Designing a minibinder against a Bacteroidales glycosyltransferase 2-like protein

A tyrosine on one of the target's helices lies near a short strand whose backbone is available for pairing. Together they frame the site on this glycosyltransferase 2-like domain-containing protein from Bacteroidales.

Target sequence: MTCAPILLFVYNRPAHTSQVVQSLQLNQLASESPLFVYSDAARTDEDVQAVEETRQLIREITGFASVTLIERDENWGLARNIIDGVTTQVNHFGQVIVLEDDLVVAPYFLQFMNDALETYRDEPSVGHIQGCDFTQDPSLPDTFLIKWTGSWGWATWDRAWNFSIPMGKRY

Starting binder: RAFRARPAALVEVSDDDGGDTVYLRAVIHENEDGDRFVSIFLARTRTNNPELLRRTLRALAEQIRELLR

The two are predicted to dock like this:
Amino acid sequence: MTCAPILLFVYNRPAHTSQVVQSLQLNQLASESPLFVYSDAARTDEDVQAVEETRQLIREITGFASVTLIERDENWGLARNIIDGVTTQVNHFGQVIVLEDDLVVAPYFLQFMNDALETYRDEPSVGHIQGCDFTQDPSLPDTFLIKWTGSWGWATWDRAWNFSIPMGKRY
Amino acid sequence: RAFRARPAALVEVSDDDGGDTVYLRAVIHENEDGDRFVSIFLARTRTNNPELLRRTLRALAEQIRELLR
């Protein structure tokens, strides 16, 4: 099984970023997955220190098949970063898994995403896969519905991305 | 032109002992021109049982094909 690249978009939240990276490292497939980290530059002087702290953390990431850092030299904003990063990597690899710095993932997250990407590879009506970060809240019922999509990690293929299938309301 | 979402399917598969459960949901998005695509959601699982997960994904794929016909 070929593991999809993981695209992680980070900014000025070093503690959140550390938690997300640690949750990914607990996934068994992490060591087989390429990781691309897109680090936006500070928008204002108030964010410079937090951005630099985040960049110091991502420069030391291990536990993946490869780690590639894309440190922007000016603030691009999240939407532009996601569009550029996803377009670049999905056209190179054929598929991508996308995360932002605000949600911790379950230890089965990468297995689910890669299995879903393979299962629906030849189902052209399926445009993208959405994850739900339900890792550590035992009070939630065994069944619940995801109210909103697009902010809890997602995956897609080049076929879906290049034909303008919406990836959620955020973008 | 804008896509509108509607829920389409929910699939639940448990192992023989009922200890591990996988819940998947599909949402159909359709615009006024009849263009459609599907989003697949992992609603819940507590364990990484690859065989159970793949069985659940395939069961949902069958339901999606039926719903889109």

Every structure and effect described here is computed by a predictive model, not measured.

The binder has 69 residues, so any residue numbered above 100 belongs to the target. Initially, the binder's third strand pairs with the target backbone between Ser125 and Gln130, while its helix lies against target Phe112, Asp115 and Tyr120. Each round mutates the baseline, the best design so far.

Would you expect Phe3→Val, Asn48→Ser and Arg65→Tyr to help the binder engage the target? Prediction: no, they should hinder engagement. In the baseline, loop residue Phe3 has no stable contact, Asn48 grazes Tyr108, and helix residue Arg65 forms a salt bridge with Glu123. The mutant has no reliable pose. Losing the charge pair is a plausible cause, though the mutations cannot be separated.

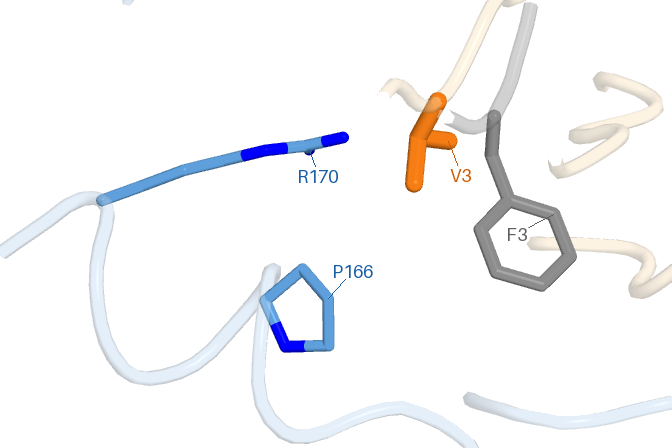
Phe3→Val near Pro166 and Arg170, with the old side chain gray, the new one orange and target residues blue. Only one of the repeated predictions is pictured each time, with dashes for its possible hydrogen bonds; the text goes by what most predictions agree on, which may be fewer bonds.

How do Leu60→Val and Arg65→Ile, both in the helix, affect binding strength? Prediction: it decreases. Leu60 only brushes Tyr120, and the model cannot place the mutant confidently. Isoleucine cannot pair with Glu123 as arginine does, and both new residues branch at the beta carbon, which helices tend to disfavor.

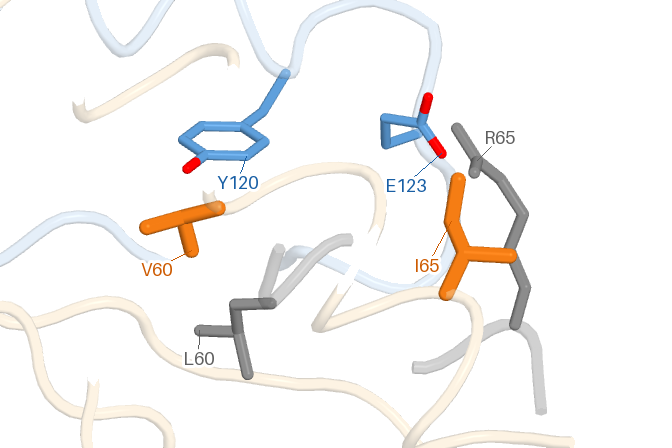
Arg65→Ile and Leu60→Val with Tyr120 and Glu123.

What does Arg54→Lys do to binding? Prediction: nothing notable. Lysine still rests against Asp115 from the helix, but the salt bridge disappears, as does a hydrogen bond from Thr45 to Tyr108. That bridge seems dispensable, at least with a positive side chain in place. The baseline stays.

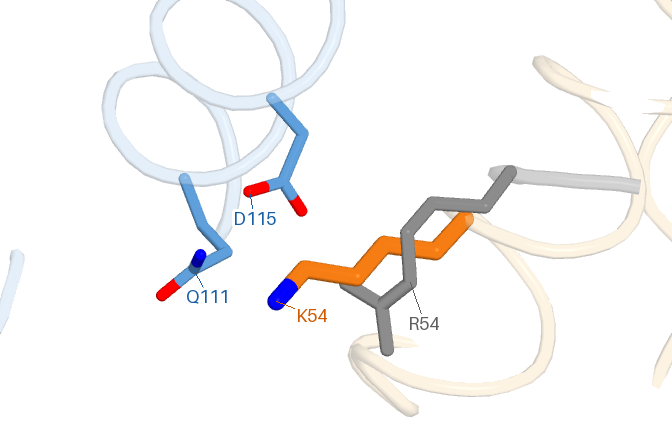
Arg54→Lys with Gln111 and Asp115.

Is Arg46→Leu affinity-enhancing, affinity-reducing or neutral? Prediction: neutral. Arginine at this loop position skims Tyr108, whereas leucine settles against it in a shifted pose. The added nonpolar contact brings no clear gain and is not kept.

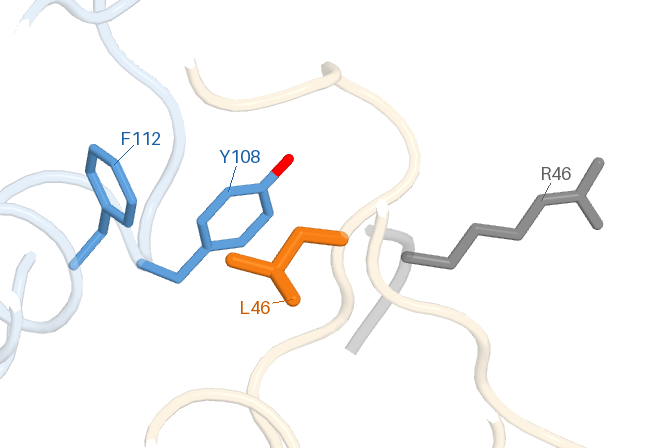
Arg46→Leu with Tyr108 and Phe112, the old binder overlaid on the new pose.

What is the expected outcome of Ile40→Leu? Prediction: probably diminished binding. Ile40, on the third strand, nestles against Tyr120, Val126 and Ile129 while its backbone bonds to His128 and Gln130. Leucine yields no dependable pose. The two are equal in size, so shape or strand preference may be responsible.

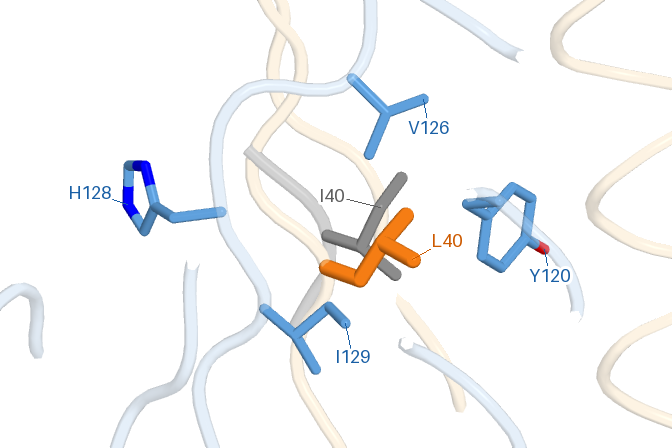
Ile40→Leu among Tyr120, Val126, His128 and Ile129.

Would you expect Phe3→Tyr and Arg54→Tyr to help engagement? Prediction: no, they should hinder it. The mutant's placement is uncertain. Phe3 has no lasting contact to lose, which points tentatively to position 54, where a bulky neutral ring may suit Asp115 less than arginine or lysine does.

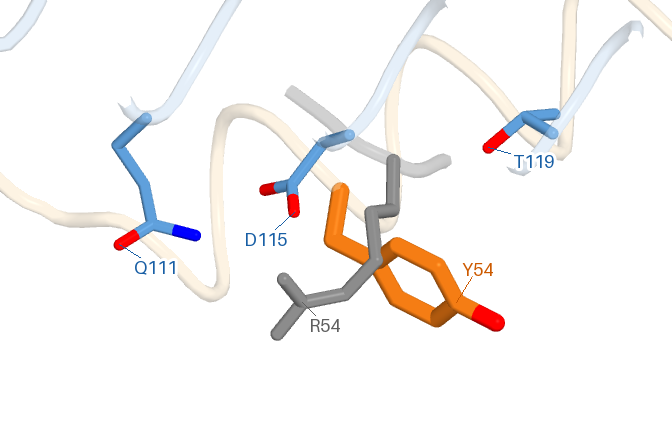
Arg54→Tyr with Gln111, Asp115 and Thr119.

What is the impact of Phe37→Ile, Leu57→Ile and Arg65→Leu on binding strength? Prediction: it decreases. No convincing pose emerges. The mutations alter strand residue Phe37 against His128, the Arg65 salt bridge, and helix residue Leu57, which sits among Asp115, Ala116, Thr119 and Tyr120. Any of these could account for the loss.

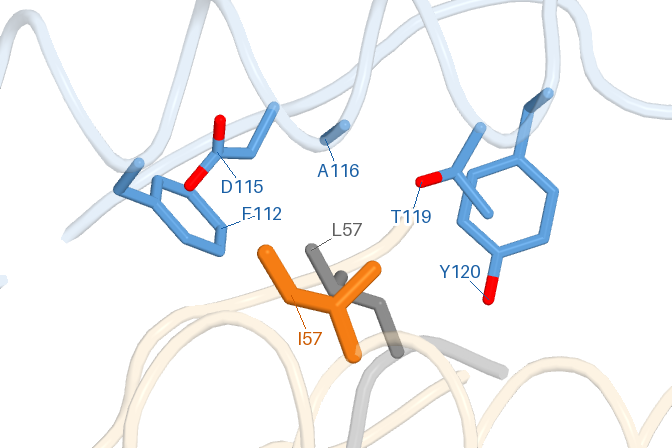
Leu57→Ile with Phe112, Asp115, Ala116, Thr119 and Tyr120.

What do Arg25→Met, Val38→Phe and Ile40→Met do to binding? Prediction: binding holds steady. The pose moves, and Met25 on the second strand meets Phe144, where arginine grazed Leu145. Phe38 and Met40 preserve their predecessors' backbone bonds and packing partners. Flexible methionine may adapt where leucine could not, although its companions could be compensating. None is retained.

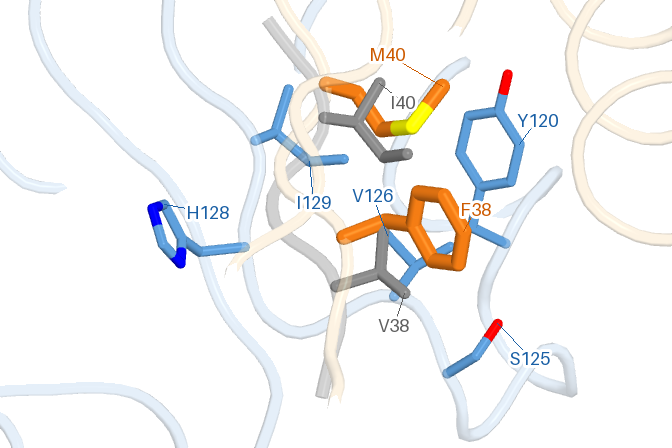
Ile40→Met and Val38→Phe with Tyr120, Ser125, Val126, His128 and Ile129.

How would you categorise Arg46→Gln? Prediction: affinity-enhancing. Glutamine gives up arginine's faint contact with Tyr108, the pose shifts, and Leu24 leaves Phe112. These contacts do not explain the gain, and charge removal alone is unlikely to, since leucine was neutral. Gln46 enters the baseline.

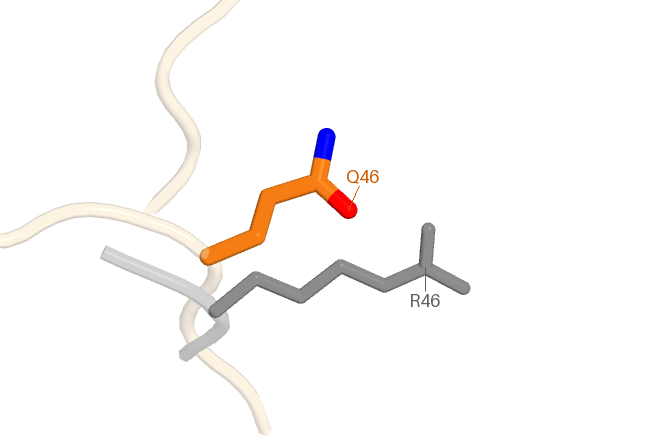
Arg46→Gln, with the old binder overlaid on the new pose and no target residue close enough to draw.

What outcome do you expect from Tyr23→Ala, Arg44→Lys and Leu57→Lys? Prediction: probably much diminished binding. The model finds no secure pose. Alanine removes the ring that Tyr23 lays against Leu140, while Arg44 has only glancing contacts with Phe134, Gln136 and Pro138. Lys57 may bring a charge into too enclosed a spot beside Ala116 and Tyr120.

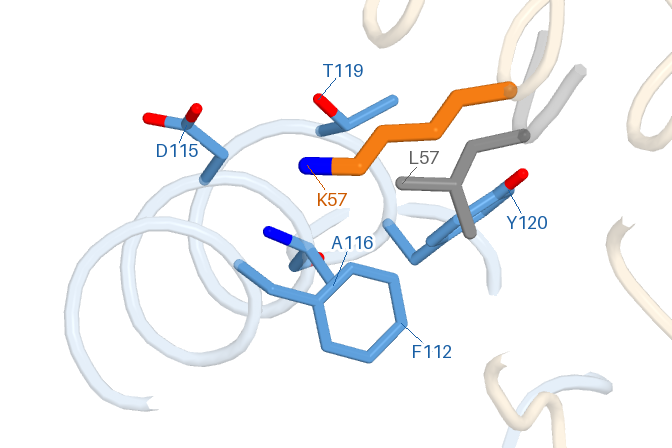
Leu57→Lys with Phe112, Asp115, Ala116, Thr119 and Tyr120.

Should Leu57→Glu and Leu60→Tyr help the binder engage? Prediction: no, they should hinder it severely. The mutant cannot be placed reliably. Glutamate would put a negative charge near Asp115, and tyrosine adds bulk where Leu60 just reaches Tyr120. Either could be costly.

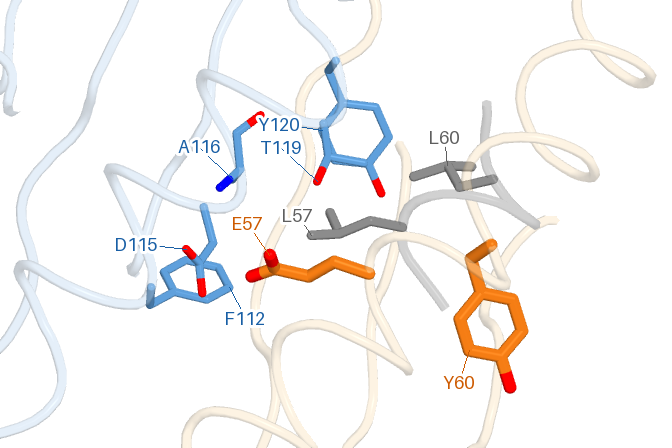
Leu57→Glu and Leu60→Tyr with Phe112, Asp115, Ala116, Thr119 and Tyr120.

How does binding strength respond to Ala61→Gly and Arg65→Tyr? Prediction: it decreases sharply. No trustworthy pose remains. Glycine removes the methyl group resting on Tyr120 and tends to loosen helices, while tyrosine forfeits the salt bridge to Glu123. Both may weaken this end of the helix's grip.

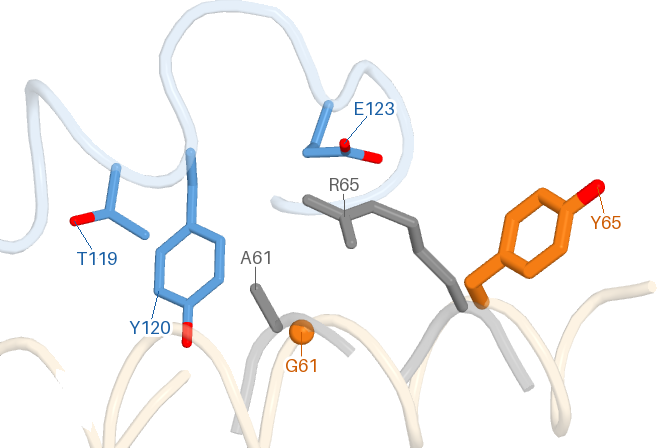
Ala61→Gly and Arg65→Tyr with Thr119, Tyr120 and Glu123.

What does Arg44→Gln do to binding? Prediction: it weakens binding. This third-strand residue trades light contacts with Phe134, Gln136 and Pro138 for a light one with Cys132. The pose shifts and Leu24 regains Phe112. Arginine's reach or charge may matter near this loop, but such faint contacts leave the reason unclear.

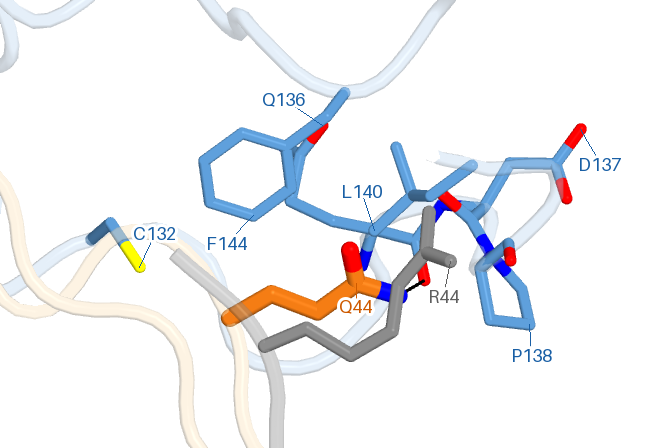
Arg44→Gln near Cys132, Gln136, Asp137 and Pro138, the old binder overlaid on the new pose.

Does Asn48→Gly enhance affinity, reduce it or leave it alone? Prediction: it enhances affinity. Asn48 has no consistent contact in this baseline; glycine just reaches Tyr108, and Leu24 returns to Phe112. Glycine's backbone freedom may let the loop before the helix turn more comfortably. Gly48 is carried forward.

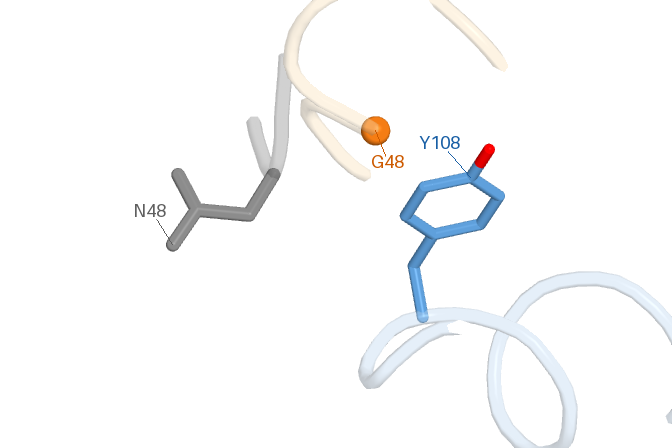
Asn48→Gly near Tyr108, the old binder overlaid on the new pose.

What is the likely outcome of Phe37→Leu? Prediction: probably unchanged binding. Phenylalanine now only brushes Ser125 and His128, whereas leucine lies against Gly127 and His128. Binder Asp35 and Ile64 also pick up Phe163 and Val126. A ring seems unnecessary here, but the extra contacts bring no advantage, so Phe37 stays.

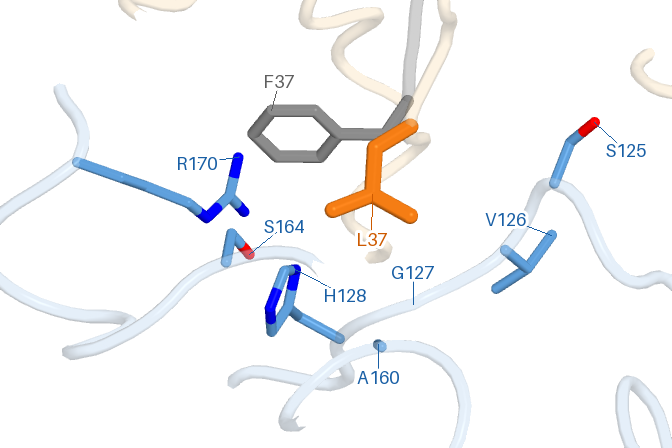
Phe37→Leu with Ser125, Val126, Gly127 and His128.

Would you expect Leu53→Ile and Ala61→Leu to help engagement? Prediction: yes, they should help. Ile53 keeps leucine's contact with Phe112. Leu61 extends from Tyr120 to Glu123, where Arg65 stops packing but keeps its salt bridge. Fuller coverage by Leu61 is a reasonable explanation, though neither helix mutation is tested alone. Both join the baseline.

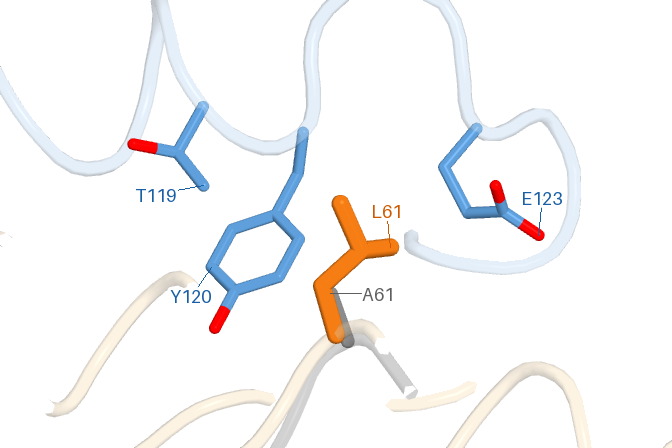
Ala61→Leu with Thr119, Tyr120 and Glu123.

What impact do Arg25→His and Leu60→Tyr have on binding strength? Prediction: it decreases greatly. Position 25 has no persistent contact before or after, and Tyr60 grazes Tyr120 as leucine did. Elsewhere, Ile40 loses Val126 and Phe37 gains Ile165. Tyr60 has now appeared in two large losses, so its bulk may disturb nearby packing, though it is never isolated.

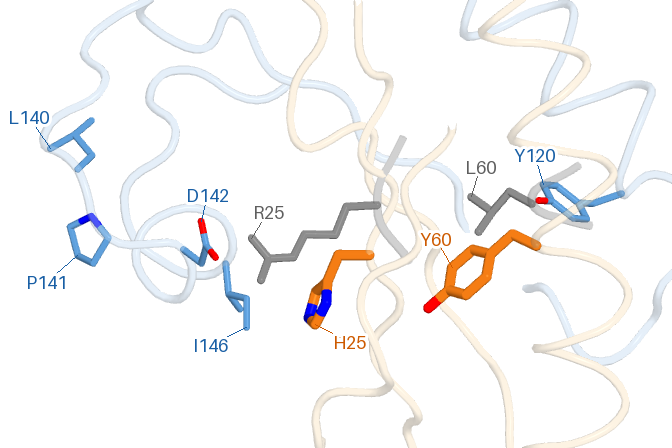
Arg25→His and Leu60→Tyr with Tyr120, Leu140, Pro141, Asp142 and Ile146.

What do Phe41→Gln, Gln46→Asn and Leu57→Asn do to binding? Prediction: they strengthen it. Phe41 lay against Gln130 and Trp152; Gln41 gives up Trp152 but hydrogen-bonds to Gln130. Asn46 adds a backbone-mediated bond to Tyr108, where Gln46 had no firm contact. Asn57 retains most of leucine's contacts and adds hydrogen bonds to Asp115 and Tyr120. In the shifted pose, binder Ser39 reaches His128, and Ile53 reaches Gln111 and Asp115.

Neutral amides can both donate and accept hydrogen bonds, which may suit these partly polar surfaces. The credit belongs to the set, and all three are kept.

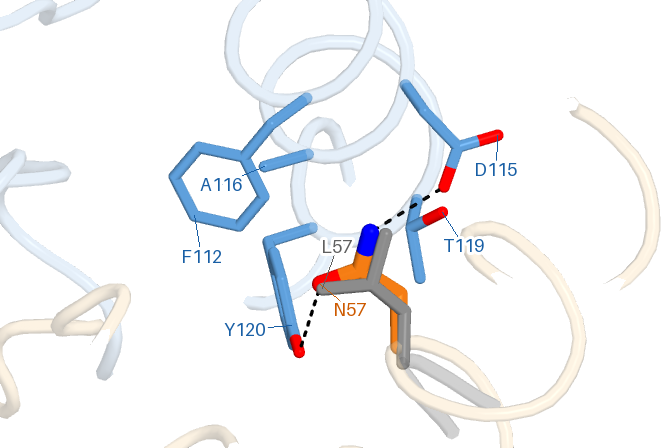
Leu57→Asn with Phe112, Asp115, Ala116, Thr119 and Tyr120.

Is Thr45→Leu affinity-enhancing, affinity-reducing or neutral? Prediction: neutral. From the third strand, leucine adds Phe112 to threonine's contact with Tyr108. As the pose shifts, Ser39 bonds to His128, Leu42 meets Trp152 and Ala43 meets Phe134, but Gln41 loses its bond to Gln130 and Pro50 leaves Gln111. Gains and losses appear to cancel, so Thr45 stays.

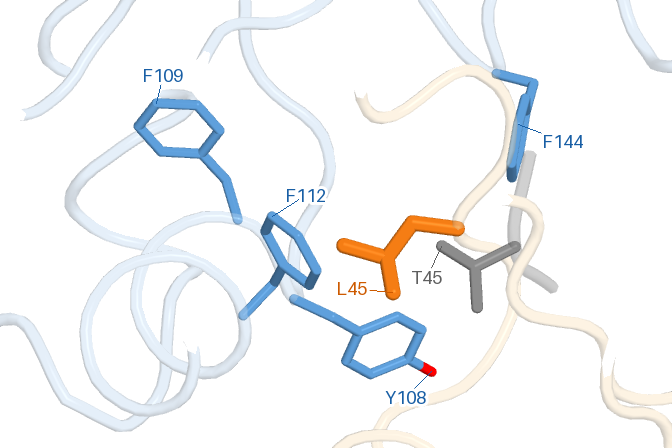
Thr45→Leu with Tyr108, Phe109, Phe112 and Phe144.

The best design carries Phe41→Gln, Arg46→Asn, Asn48→Gly, Leu53→Ile, Leu57→Asn and Ala61→Leu. It has a confidently modelled interface and is predicted to bind far better than the starting binder.

Final binder: RAFRARPAALVEVSDDDGGDTVYLRAVIHENEDGDRFVSIQLARTNTGNPELIRRTNRALLEQIRELLR

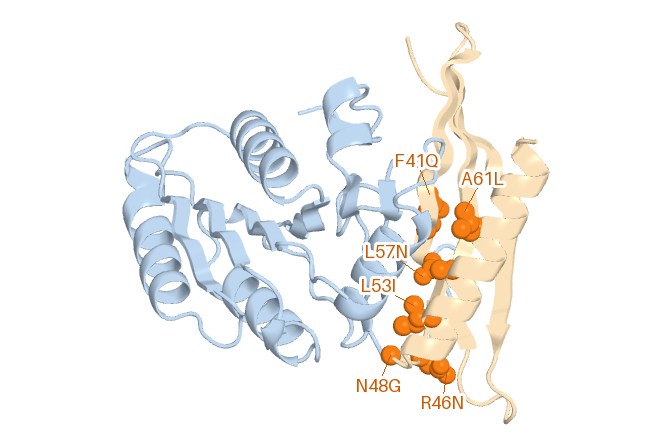
The final complex, with the target pale blue, the binder pale orange and side chains that differ from the start as orange spheres.

For this target, the predictions favor a binder strand whose backbone pairs with Ser125, Gly127, His128 and Gln130 through positions 38, 40 and 42. Isoleucine suits position 40, against Tyr120, Val126 and Ile129, while nonpolar Leu24, Leu42 and Ile53 cover Phe112. Along the helix, the favored design sets a small neutral amide at 57 by Asp115 and Tyr120, leucine at 61, and arginine at 65 opposite Glu123. It also has an amide at 41 facing Gln130, arginine at 44, and a loop with asparagine at 46 and glycine at 48.

The predictions argue against leucine at 40 and glutamine at 44. With less certainty, because these came in combinations, they disfavor a charge at 57, tyrosine at 54 or 60, glycine at 61 and replacing Arg65. Extra nonpolar contact at 37, 45 or 46 brings no predicted benefit.